# Nanobody loops against a Streptomyces alpha/beta fold hydrolase

The target is an alpha/beta fold hydrolase from Streptomyces, possibly a single domain of it: MTSFLLVHGGSRDENVWAPIVPILQANGSSVRAPSLPDSAASTFEEHVSVVVTALREEPAPVTLVGHSYGGLVMTVAAARTPTAVVRMVYLDTAYPLPGRSLFDLISEAGADPVADFGLDSDPPFITALSYDEEPWLAIPKIYVRAVHSEFGVVSEAACNLVREHADDANWTIREIDARHNVMQDQPLATAQLLLEAAN

The starting nanobody, numbered sequentially along its chain, is: DVQLVESGGGLVQPGGSLRLSCAASGDIFIIYAMGWYRQAPGKQRELVATIGSDGYTDYADSVKGRFTISRDNAKNTVYLQMNSLRPEDTAVYYCNAKVLDRRYRVSSYWGQGTLVTVSS

Predicted starting complex, target first:
Amino acid sequence: MTSFLLVHGGSRDENVWAPIVPILQANGSSVRAPSLPDSAASTFEEHVSVVVTALREEPAPVTLVGHSYGGLVMTVAAARTPTAVVRMVYLDTAYPLPGRSLFDLISEAGADPVADFGLDSDPPFITALSYDEEPWLAIPKIYVRAVHSEFGVVSEAACNLVREHADDANWTIREIDARHNVMQDQPLATAQLLLEAAN
Amino acid sequence: DVQLVESGGGLVQPGGSLRLSCAASGDIFIIYAMGWYRQAPGKQRELVATIGSDGYTDYADSVKGRFTISRDNAKNTVYLQMNSLRPEDTAVYYCNAKVLDRRYRVSSYWGQGTLVTVSS
Repeated sequence: MTSFLLVHGGSRDENVWAPIVPILQANGSSVRAPSLPDSAASTFEEHVSVVVTALREEPAPVTLVGHSYGGLVMTVAAARTPTAVVRMVYLDTAYPLPGRSLFDLISEAGADPVADFGLDSDPPFITALSYDEEPWLAIPKIYVRAVHSEFGVVSEAACNLVREHADDANWTIREIDARHNVMQDQPLATAQLLLEAAN
Repeated sequence: DVQLVESGGGLVQPGGSLRLSCAASGDIFIIYAMGWYRQAPGKQRELVATIGSDGYTDYADSVKGRFTISRDNAKNTVYLQMNSLRPEDTAVYYCNAKVLDRRYRVSSYWGQGTLVTVSS
């Protein structure tokens, strides 16, 4: 049995996964999707604590899936609980770097998080990531680029870093013919990709 | 449903110490974080310190080095050791518990607050 833990992106909730959860479950997978608390009233570390807590409650190691900002949260969580994670799937995310926040990563890619993506400077989005990279490097990782992404400036920059670190950070790249919210735009293709990634 | 009971507040002179405690009880699947917030008269409630289930801690800049948060997971209890207290630390201190239900949905519960007064 394959187990998925799905981590949603910024200013969203776990309901973004609704189009794919039934598909994954119909194919024999256990699927859990924790909600992250409201970014205006929480910290980045609180978001990480939700994912770490969920990982520790799972009866077996999971395929950990993060969308957008959720890729940063799950990176820190996986680095702190690496034995709970068999594989990671990054759905159109920024590339996680210690010492960088989401806002830093967007700005360094040449975009404006407020003007281009409508993000508020909530504490989770401006907090620099703090984690030991070593436990994370060894985990098999798949980066999924959404070809028509509204987040494309950032995800293209992430793909460059994924290619640069393919060997030392254990990355594979896949593409999906979708906009940024891949699970809603192309739910069948997204679910199929996740099922293939978990095998 | 979930109740939080604070204790340990009171009147103390500048430079003194207090230890706050807060126990959570009720229908709790798992607490992923606990913390202390405070509200001074005429001000908004602000974060003082949080502690996650994995032991991470986060502190407001104004209290770093003076306050220490800790928790006893077996008792669902959080503590705040407050040293070198200053008059500006005077506030009602609220305990907060952040819980994850069996569907991994988050919710937050607050205590009634305990008054800390730092005055000569």

All structures and changes in binding described here are computed predictions, not experimental observations.

## CDR2 and its neighbouring loops

What happens when the binder's Tyr56, in CDR2, is changed to Phe? The design ranks far lower than the starting sequence, which remains the parent sequence. Tyr56 lies against target Glu45, whereas the Phe design has no reliable predicted placement. Only a hydroxyl is removed, suggesting that this acidic site favors a polar tip on the ring.

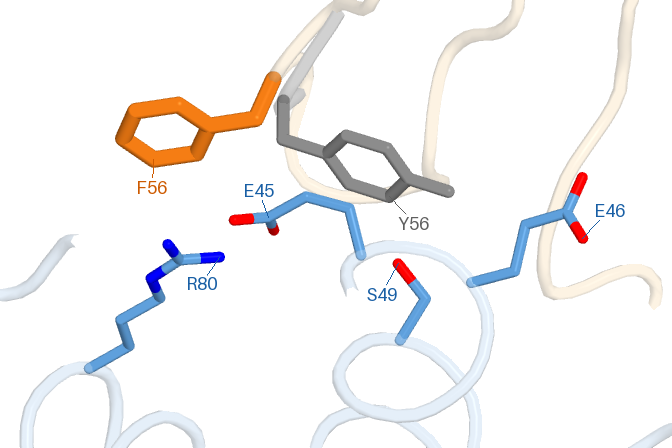
Tyr56 to Phe is overlaid on the earlier pose near target Glu45, Glu46, Ser49 and Arg80, with the old side chain gray, the new one orange and target residues blue. Only one of the repeated predictions is pictured each time, with dashes for its possible hydrogen bonds; the text counts only contacts that most of the models share.

How does the binder fare with Ile30 to Val in CDR1, plus Val99 to Lys and Val106 to Thr in CDR3? It ranks lower, and the replacements are dropped. Val30 keeps Ile's contacts with target Thr53 and Glu57, and neither residue at 99 steadily touches the target. Thr106 still meets target Pro37 and Val50 but lacks Val's backbone hydrogen bond to Ser35. That loss may contribute, though the effects cannot be separated.

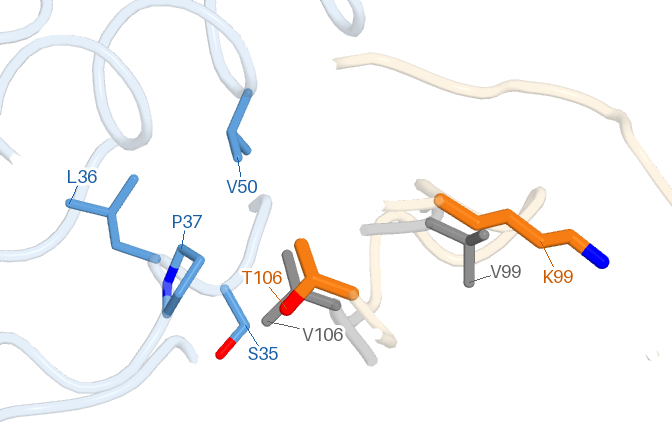
Val106 to Thr and Val99 to Lys are shown with target Ser35, Leu36, Pro37 and Val50.

What does Asp58 to Asn do in the binder's CDR2? This design ranks higher and becomes the parent sequence. Asp58 only grazes target Thr43, and Asn makes no lasting contact. Elsewhere, binder Tyr32 gains packing and a hydrogen bond with target Glu46, while binder Asp54 loses its salt bridge to target Arg80 and settles against Arg56. Removing a negative charge may suit this glutamate-rich surface, but the local contacts do not explain the gain.

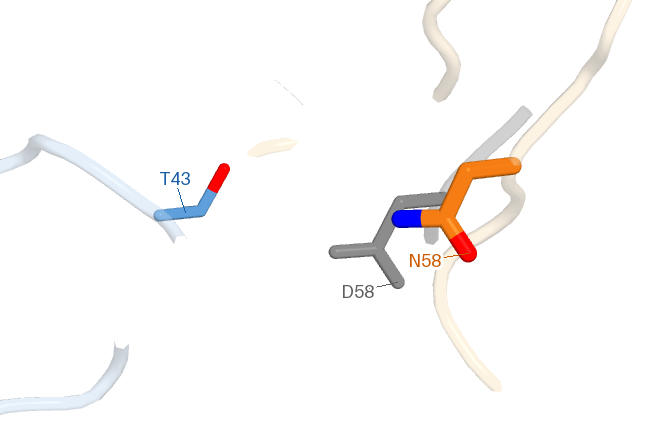
Asp58 to Asn is shown with target Thr43.

What follows from Tyr104 to Phe in the binder's CDR3? The design ranks lower, so Tyr stays. Phe preserves Tyr's packing against target Arg32, Pro34 and Ala54 and its main-chain hydrogen bond with Ser35. It loses contact with target Leu5 and the hydrogen bonds to Glu58 and the Ala54 backbone, and binder Val106 leaves target Val50. The hydroxyl probably secures the ring in place.

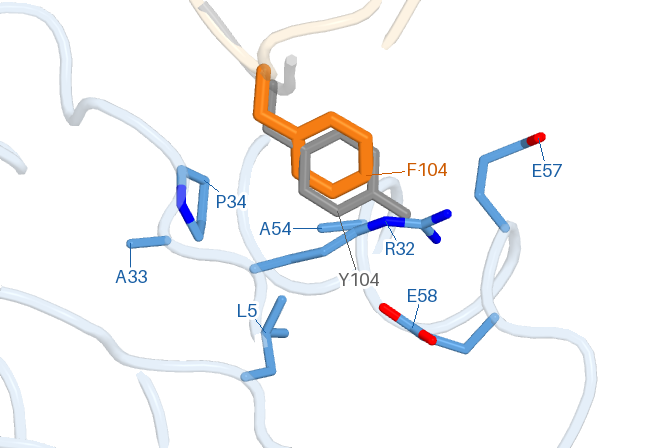
Tyr104 to Phe is shown among target Leu5, Arg32, Ala33, Pro34, Ala54, Glu57 and Glu58.

Where does Gly52 to Leu, in the binder's CDR2, leave the design? It ranks far lower, and Gly is retained. Gly just brushes target Ser49, while Leu presses against Glu45, Glu46 and Ser49. Binder Lys98 gains a salt bridge to target Glu46, but binder Tyr32 loses its contacts with Glu46 and Ser49. The added bulk seems to crowd out a useful neighbour.

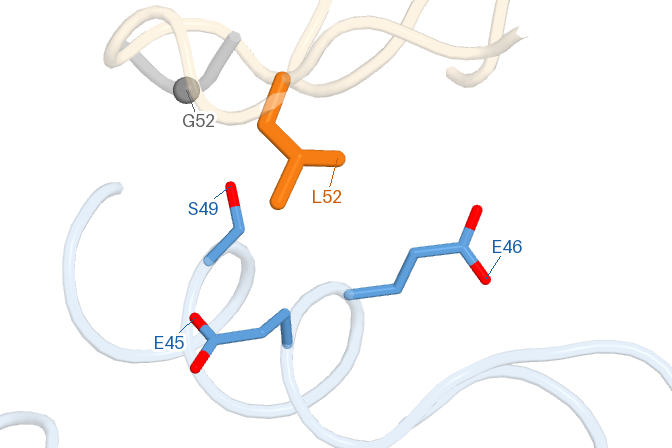
Gly52 to Leu is shown beside target Glu45, Glu46 and Ser49.

## Around the target helix bearing Thr53

What is the effect of Ser53 to Glu in the binder's CDR2? The design ranks higher and takes over as the parent sequence. Ser touches and hydrogen-bonds to target Thr53. Glu gives up that bond but keeps the packing, and it reaches target Arg56 to form a salt bridge. Pairing a long acidic side chain with this basic residue plausibly accounts for the gain.

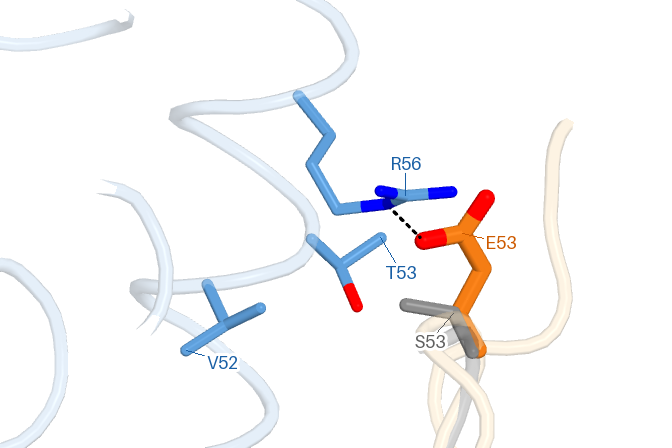
Ser53 to Glu is shown with target Val52, Thr53 and Arg56.

How do Tyr32 to Asn, Glu53 to Trp and Lys98 to Ala, one in each binder CDR, work together? The combination ranks far lower and is discarded. No dependable complex is predicted. In the parent sequence, Tyr32 covers target Ser49, Val50 and Thr53, Glu53 pairs with target Arg56, and Lys98 rests on target Glu46. Losing a broad ring and both charges could undermine the fit, but no single replacement can be blamed.

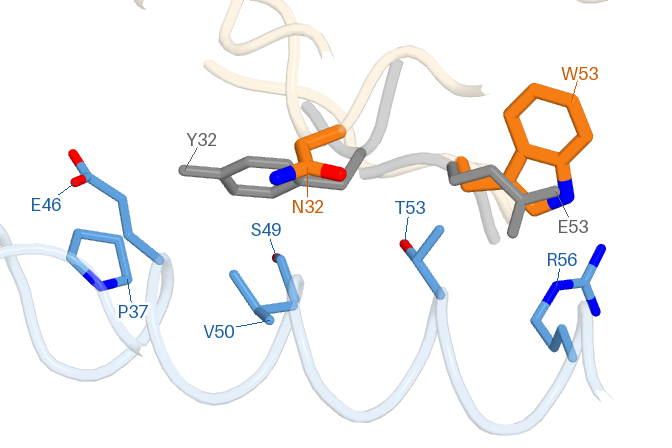
Tyr32 to Asn and Glu53 to Trp are overlaid on the earlier pose with target Pro37, Glu46, Ser49, Val50, Thr53 and Arg56.

What comes of Ile30 to Lys in the binder's CDR1? The design ranks about level with the parent sequence, which is kept. Ile contacts target Thr53, and Lys does too while adding packing and a salt bridge with Glu57. The cost of shedding water and restraining a flexible side chain may offset the new pairing.

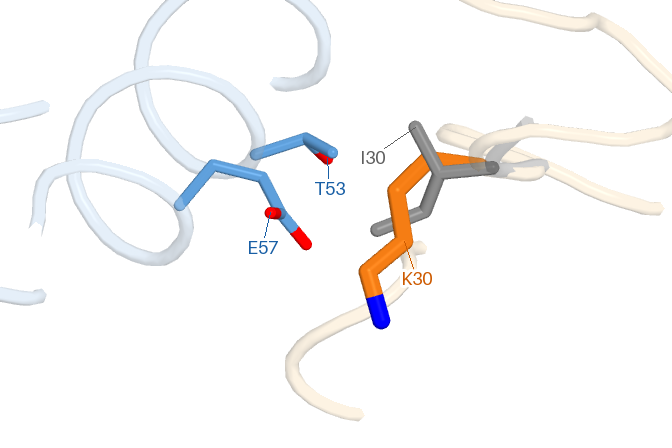
Ile30 to Lys is shown with target Thr53 and Glu57.

What if the binder's CDR3 takes Leu100 to Asn, Arg103 to Lys and Tyr104 to Ala? This design ranks far lower and is set aside. Its position on the target is uncertain. Beforehand, Leu100 touches target Thr53, Arg103 merely skims target Arg32 and Ala33, and Tyr104 packs and hydrogen-bonds extensively. Removing the ring is a likely cause, given the Phe104 result, although the other replacements may contribute.

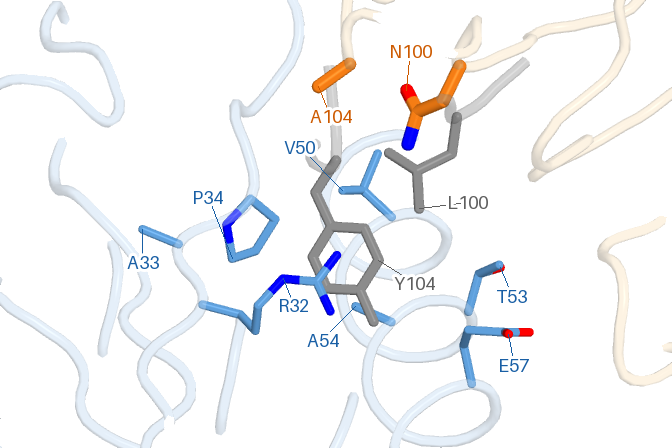
Tyr104 to Ala and Leu100 to Asn are overlaid on the earlier pose near target Arg32, Ala33, Pro34, Val50, Thr53, Ala54 and Glu57.

How does a binder with Ala33 to Leu in CDR1, Glu53 to Ser and Val106 to Thr compare? Its rank is essentially unchanged, and the parent sequence stands. Leu33 reaches target Glu46, where Ala had no steady contact. Ser53 exchanges the salt bridge for hydrogen bonds to target Thr53 and, through backbone, Arg56. Thr106 matches Val's packing on target Pro37 and Val50. Since Glu53 earlier outranked Ser, the other replacements may be compensating for its loss.

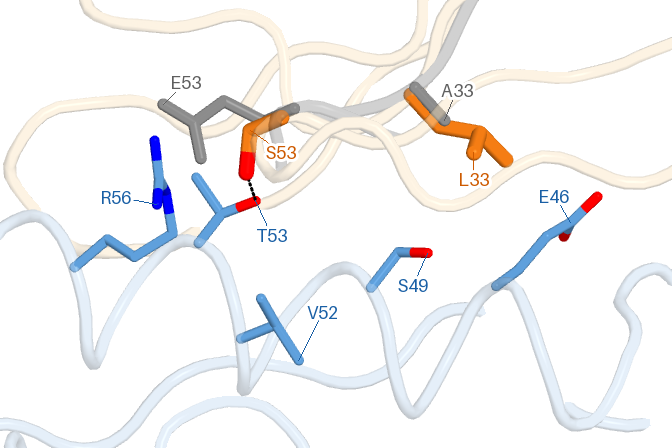
Glu53 to Ser and Ala33 to Leu are shown with target Glu46, Ser49, Val52, Thr53 and Arg56.

And what of Ile30 to Arg together with Ala33 to Leu and Val106 to Thr? The design ranks higher, and all three binder replacements enter the parent sequence. Arg30 extends Ile's contact with target Thr53 to Arg56 and Glu57, forming a salt bridge with Glu57 despite the like charge of Arg56 nearby. Leu33 adds packing on target Glu46 and Ser49, and Thr106 preserves Val's contacts. Binder Tyr104 also gains target Glu57, while binder Glu53 leaves target Thr53. Broader coverage of the helix may explain the gain, but the credit belongs to the set.

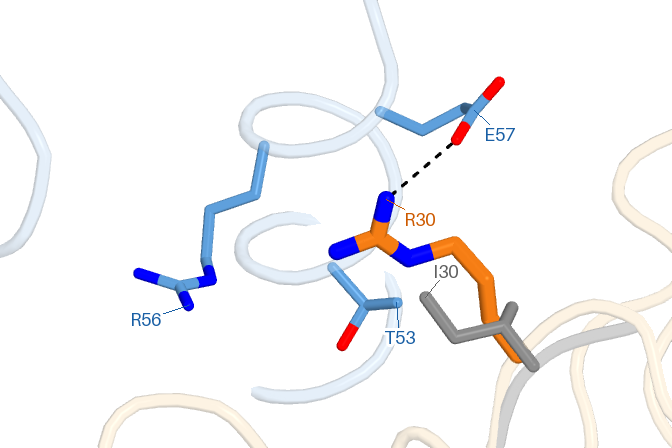
Ile30 to Arg is shown with target Thr53, Arg56 and Glu57.

## Aromatic and charged positions across the loops

What results from Tyr32 to Phe, Lys98 to Phe and Arg105 to Tyr in the binder? The design ranks far lower and is not kept. The nanobody docks differently. Phe32 moves from the Thr53 helix to target Glu14 and Asn15, and Phe98 leaves target Glu46 for Asn15, Trp17, Ala18 and Val21. Tyr105 replaces Arg's salt bridge to target Glu14 with packing on Arg32, Pro34 and Ala54 and a hydrogen bond to Glu57. The lost polar groups may have helped set the original orientation.

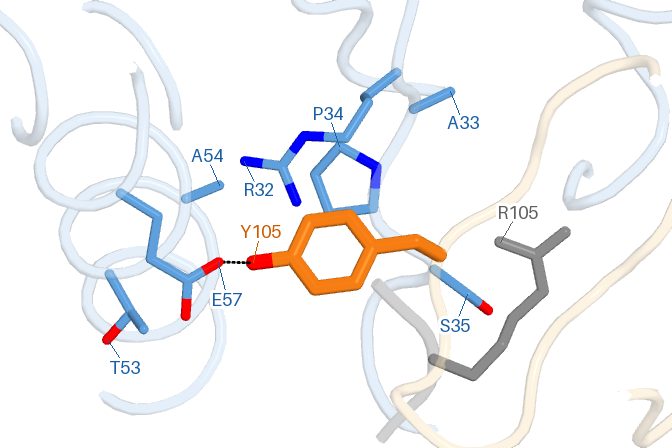
Arg105 to Tyr is shown with target Arg32, Ala33, Pro34, Ser35, Thr53, Ala54 and Glu57.

How does Tyr56 to Gly in the binder's CDR2 turn out? It ranks far lower, leaving the parent sequence in place. Tyr56 now lies against both target Glu45 and Arg80, and with Gly no convincing pose emerges. Together with the Phe56 result, this suggests that the whole tyrosine side chain matters, hydroxyl included.

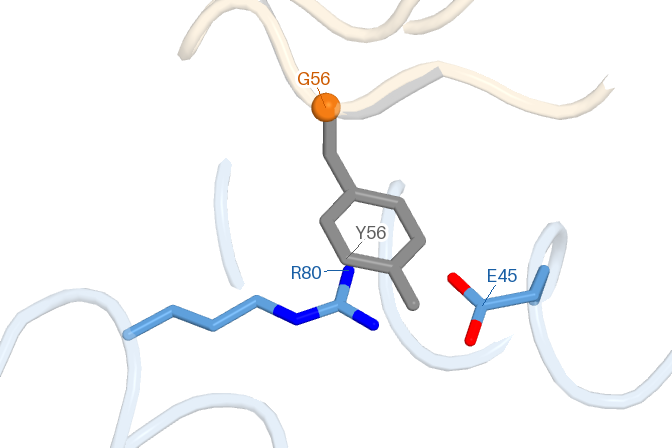
Tyr56 to Gly is shown with target Glu45 and Arg80.

What does Lys98 to Tyr, in the binder's CDR3, do alone? The design ranks far lower, so Lys remains. Lys lies against target Glu46, whereas the Tyr design cannot be placed with confidence. A slender, positive side chain probably suits this acidic spot better than a rigid ring. That also fits the combinations containing Ala98 or Phe98.

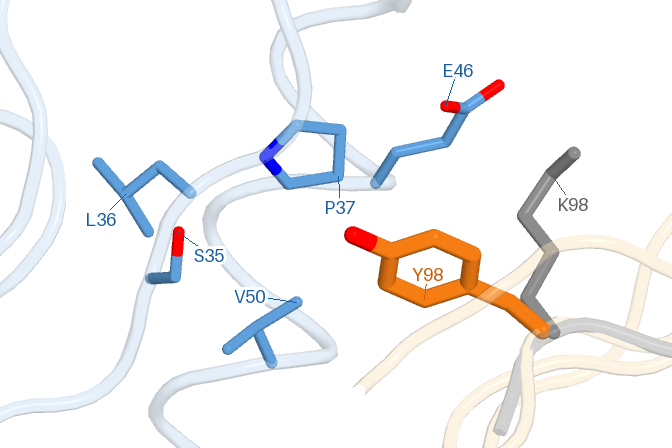
Lys98 to Tyr is overlaid on the earlier pose with target Ser35, Leu36, Pro37, Glu46 and Val50.

Where does the binder stand with Tyr104 to Asn? It ranks far lower, and the replacement is dropped. Asn keeps the main-chain bond with target Ser35, touches Ala33 and Pro34, and hydrogen-bonds to Arg32. However, it loses Tyr's contacts with target Leu5, Ala54, Glu57 and Glu58. Binder Arg30, Leu100 and Arg105 also lose packing. A short polar side chain apparently cannot span this site or support the surrounding interface.

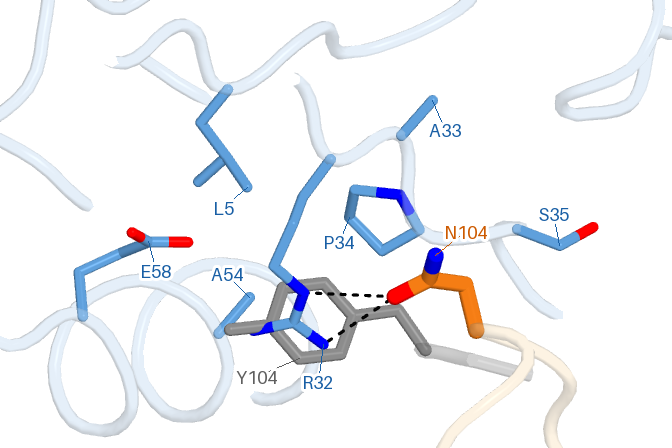
Tyr104 to Asn is shown among target Leu5, Arg32, Ala33, Pro34, Ser35, Ala54 and Glu58.

## CDR1 and the adjoining contacts

What happens with Arg30 to His, Leu100 to Val and Tyr104 to Met in the binder? The design ranks lower, and the parent sequence holds. His30 touches target Thr53 and Glu57 without Arg's salt bridge. Val100 hardly reaches target Thr53, whereas Leu covered both it and Ala54. Met104 keeps much of Tyr's packing but misses target Leu5 and Glu57 and the hydrogen bond to Glu58. New contacts from binder Tyr32 and Glu53 seem insufficient to offset these losses, whose individual costs are unknown.

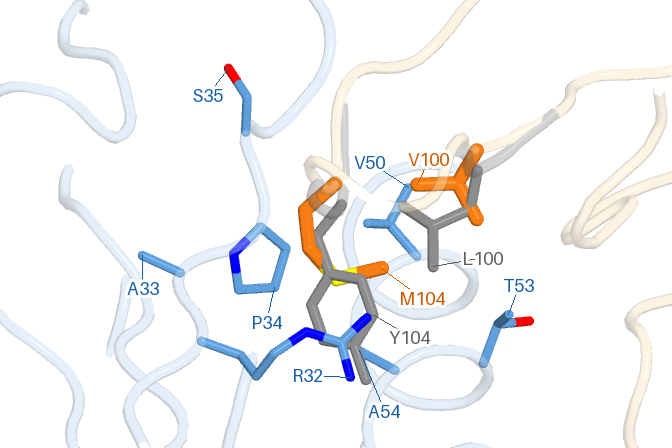
Tyr104 to Met and Leu100 to Val are shown with target Arg32, Ala33, Pro34, Ser35, Val50, Thr53 and Ala54.

How does Leu33 to Trp fare in the binder's CDR1? This design ranks far lower, and Leu is retained. Trp adds target Glu45 to Leu's contacts with Glu46 and Ser49. Binder Tyr32 and Glu53 also gain contacts, while binder Arg30 slips off target Arg56 and binder Tyr104 off target Glu57. The large ring may strain the fit, but the contacts alone do not explain so large a drop.

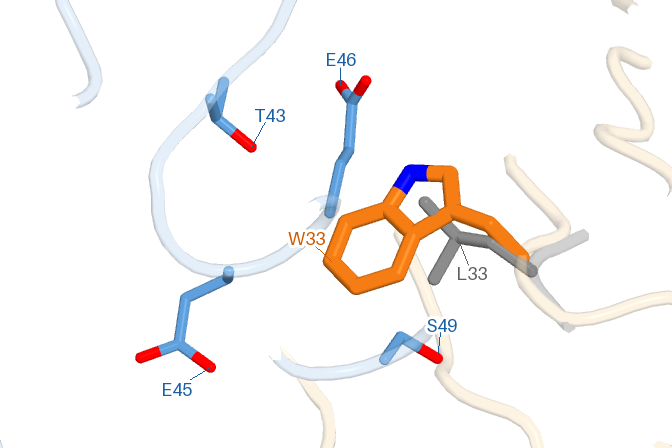
Leu33 to Trp is shown with target Thr43, Glu45, Glu46 and Ser49.

What do Leu33 to Ile, Glu53 to Asp and Arg105 to Phe do to the binder? Together they rank far lower and are not adopted. No trustworthy pose is found. Ile branches earlier than the Leu that meets target Glu46 and Ser49, Asp has less reach toward target Arg56, and Phe cannot form Arg's salt bridge with target Glu14. Any of these could contribute.

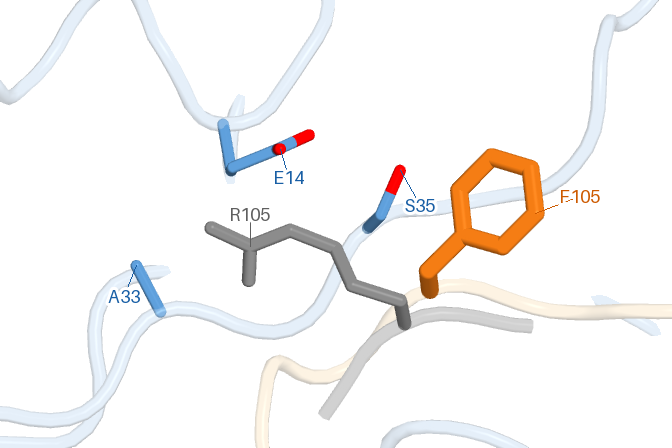
Arg105 to Phe is overlaid on the earlier pose with target Glu14, Ala33 and Ser35.

## What this target wants from a binder

The best design carries Ile30 to Arg, Ala33 to Leu, Ser53 to Glu, Asp58 to Asn and Val106 to Thr. It ranks far higher than the starting nanobody and has a confidently predicted interface.

Its sequence is: DVQLVESGGGLVQPGGSLRLSCAASGDIFRIYLMGWYRQAPGKQRELVATIGEDGYTNYADSVKGRFTISRDNAKNTVYLQMNSLRPEDTAVYYCNAKVLDRRYRTSSYWGQGTLVTVSS

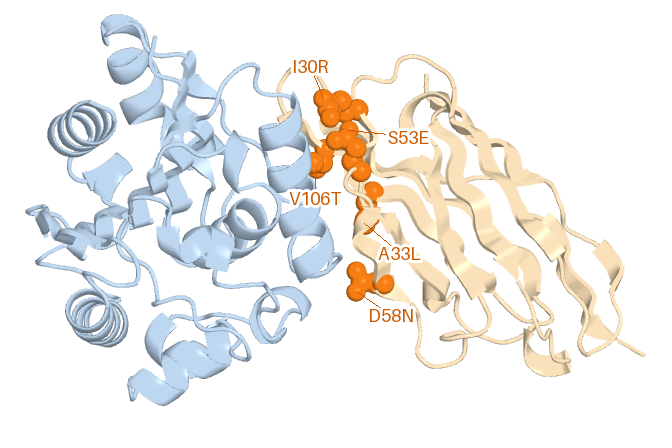
The whole final complex is shown with the target pale blue, the binder pale orange and side chains that differ from the start as orange spheres.

The predictions favor tyrosine at binder positions 56 and 104. Tyr56 lies against target Glu45 and Arg80, while Tyr104 spans target Leu5, Arg32, Pro34 and Ala54 and hydrogen-bonds to Glu58. Even Phe ranks lower at both. Binder Tyr32 and Leu100 cover the target helix around Thr53, and binder Arg105 pairs with target Glu14, though these positions are tested only in combinations.

The predictions also favor matched charges and moderate bulk. Single replacements support binder Glu53 facing target Arg56, Lys98 beside target Glu46, and neutral Asn over Asp at binder position 58. Binder Arg30 opposite target Glu57, Leu33 against target Glu46 and Ser49, and Thr106 against target Pro37 and Val50 are favored as a group.

The changes to avoid, by these predictions, are trimming Tyr56 or Tyr104, placing a ring at 98, and crowding the helix with Leu52 or Trp33. Extra contacts at one position do not guarantee a higher rank, especially when other residues lose theirs.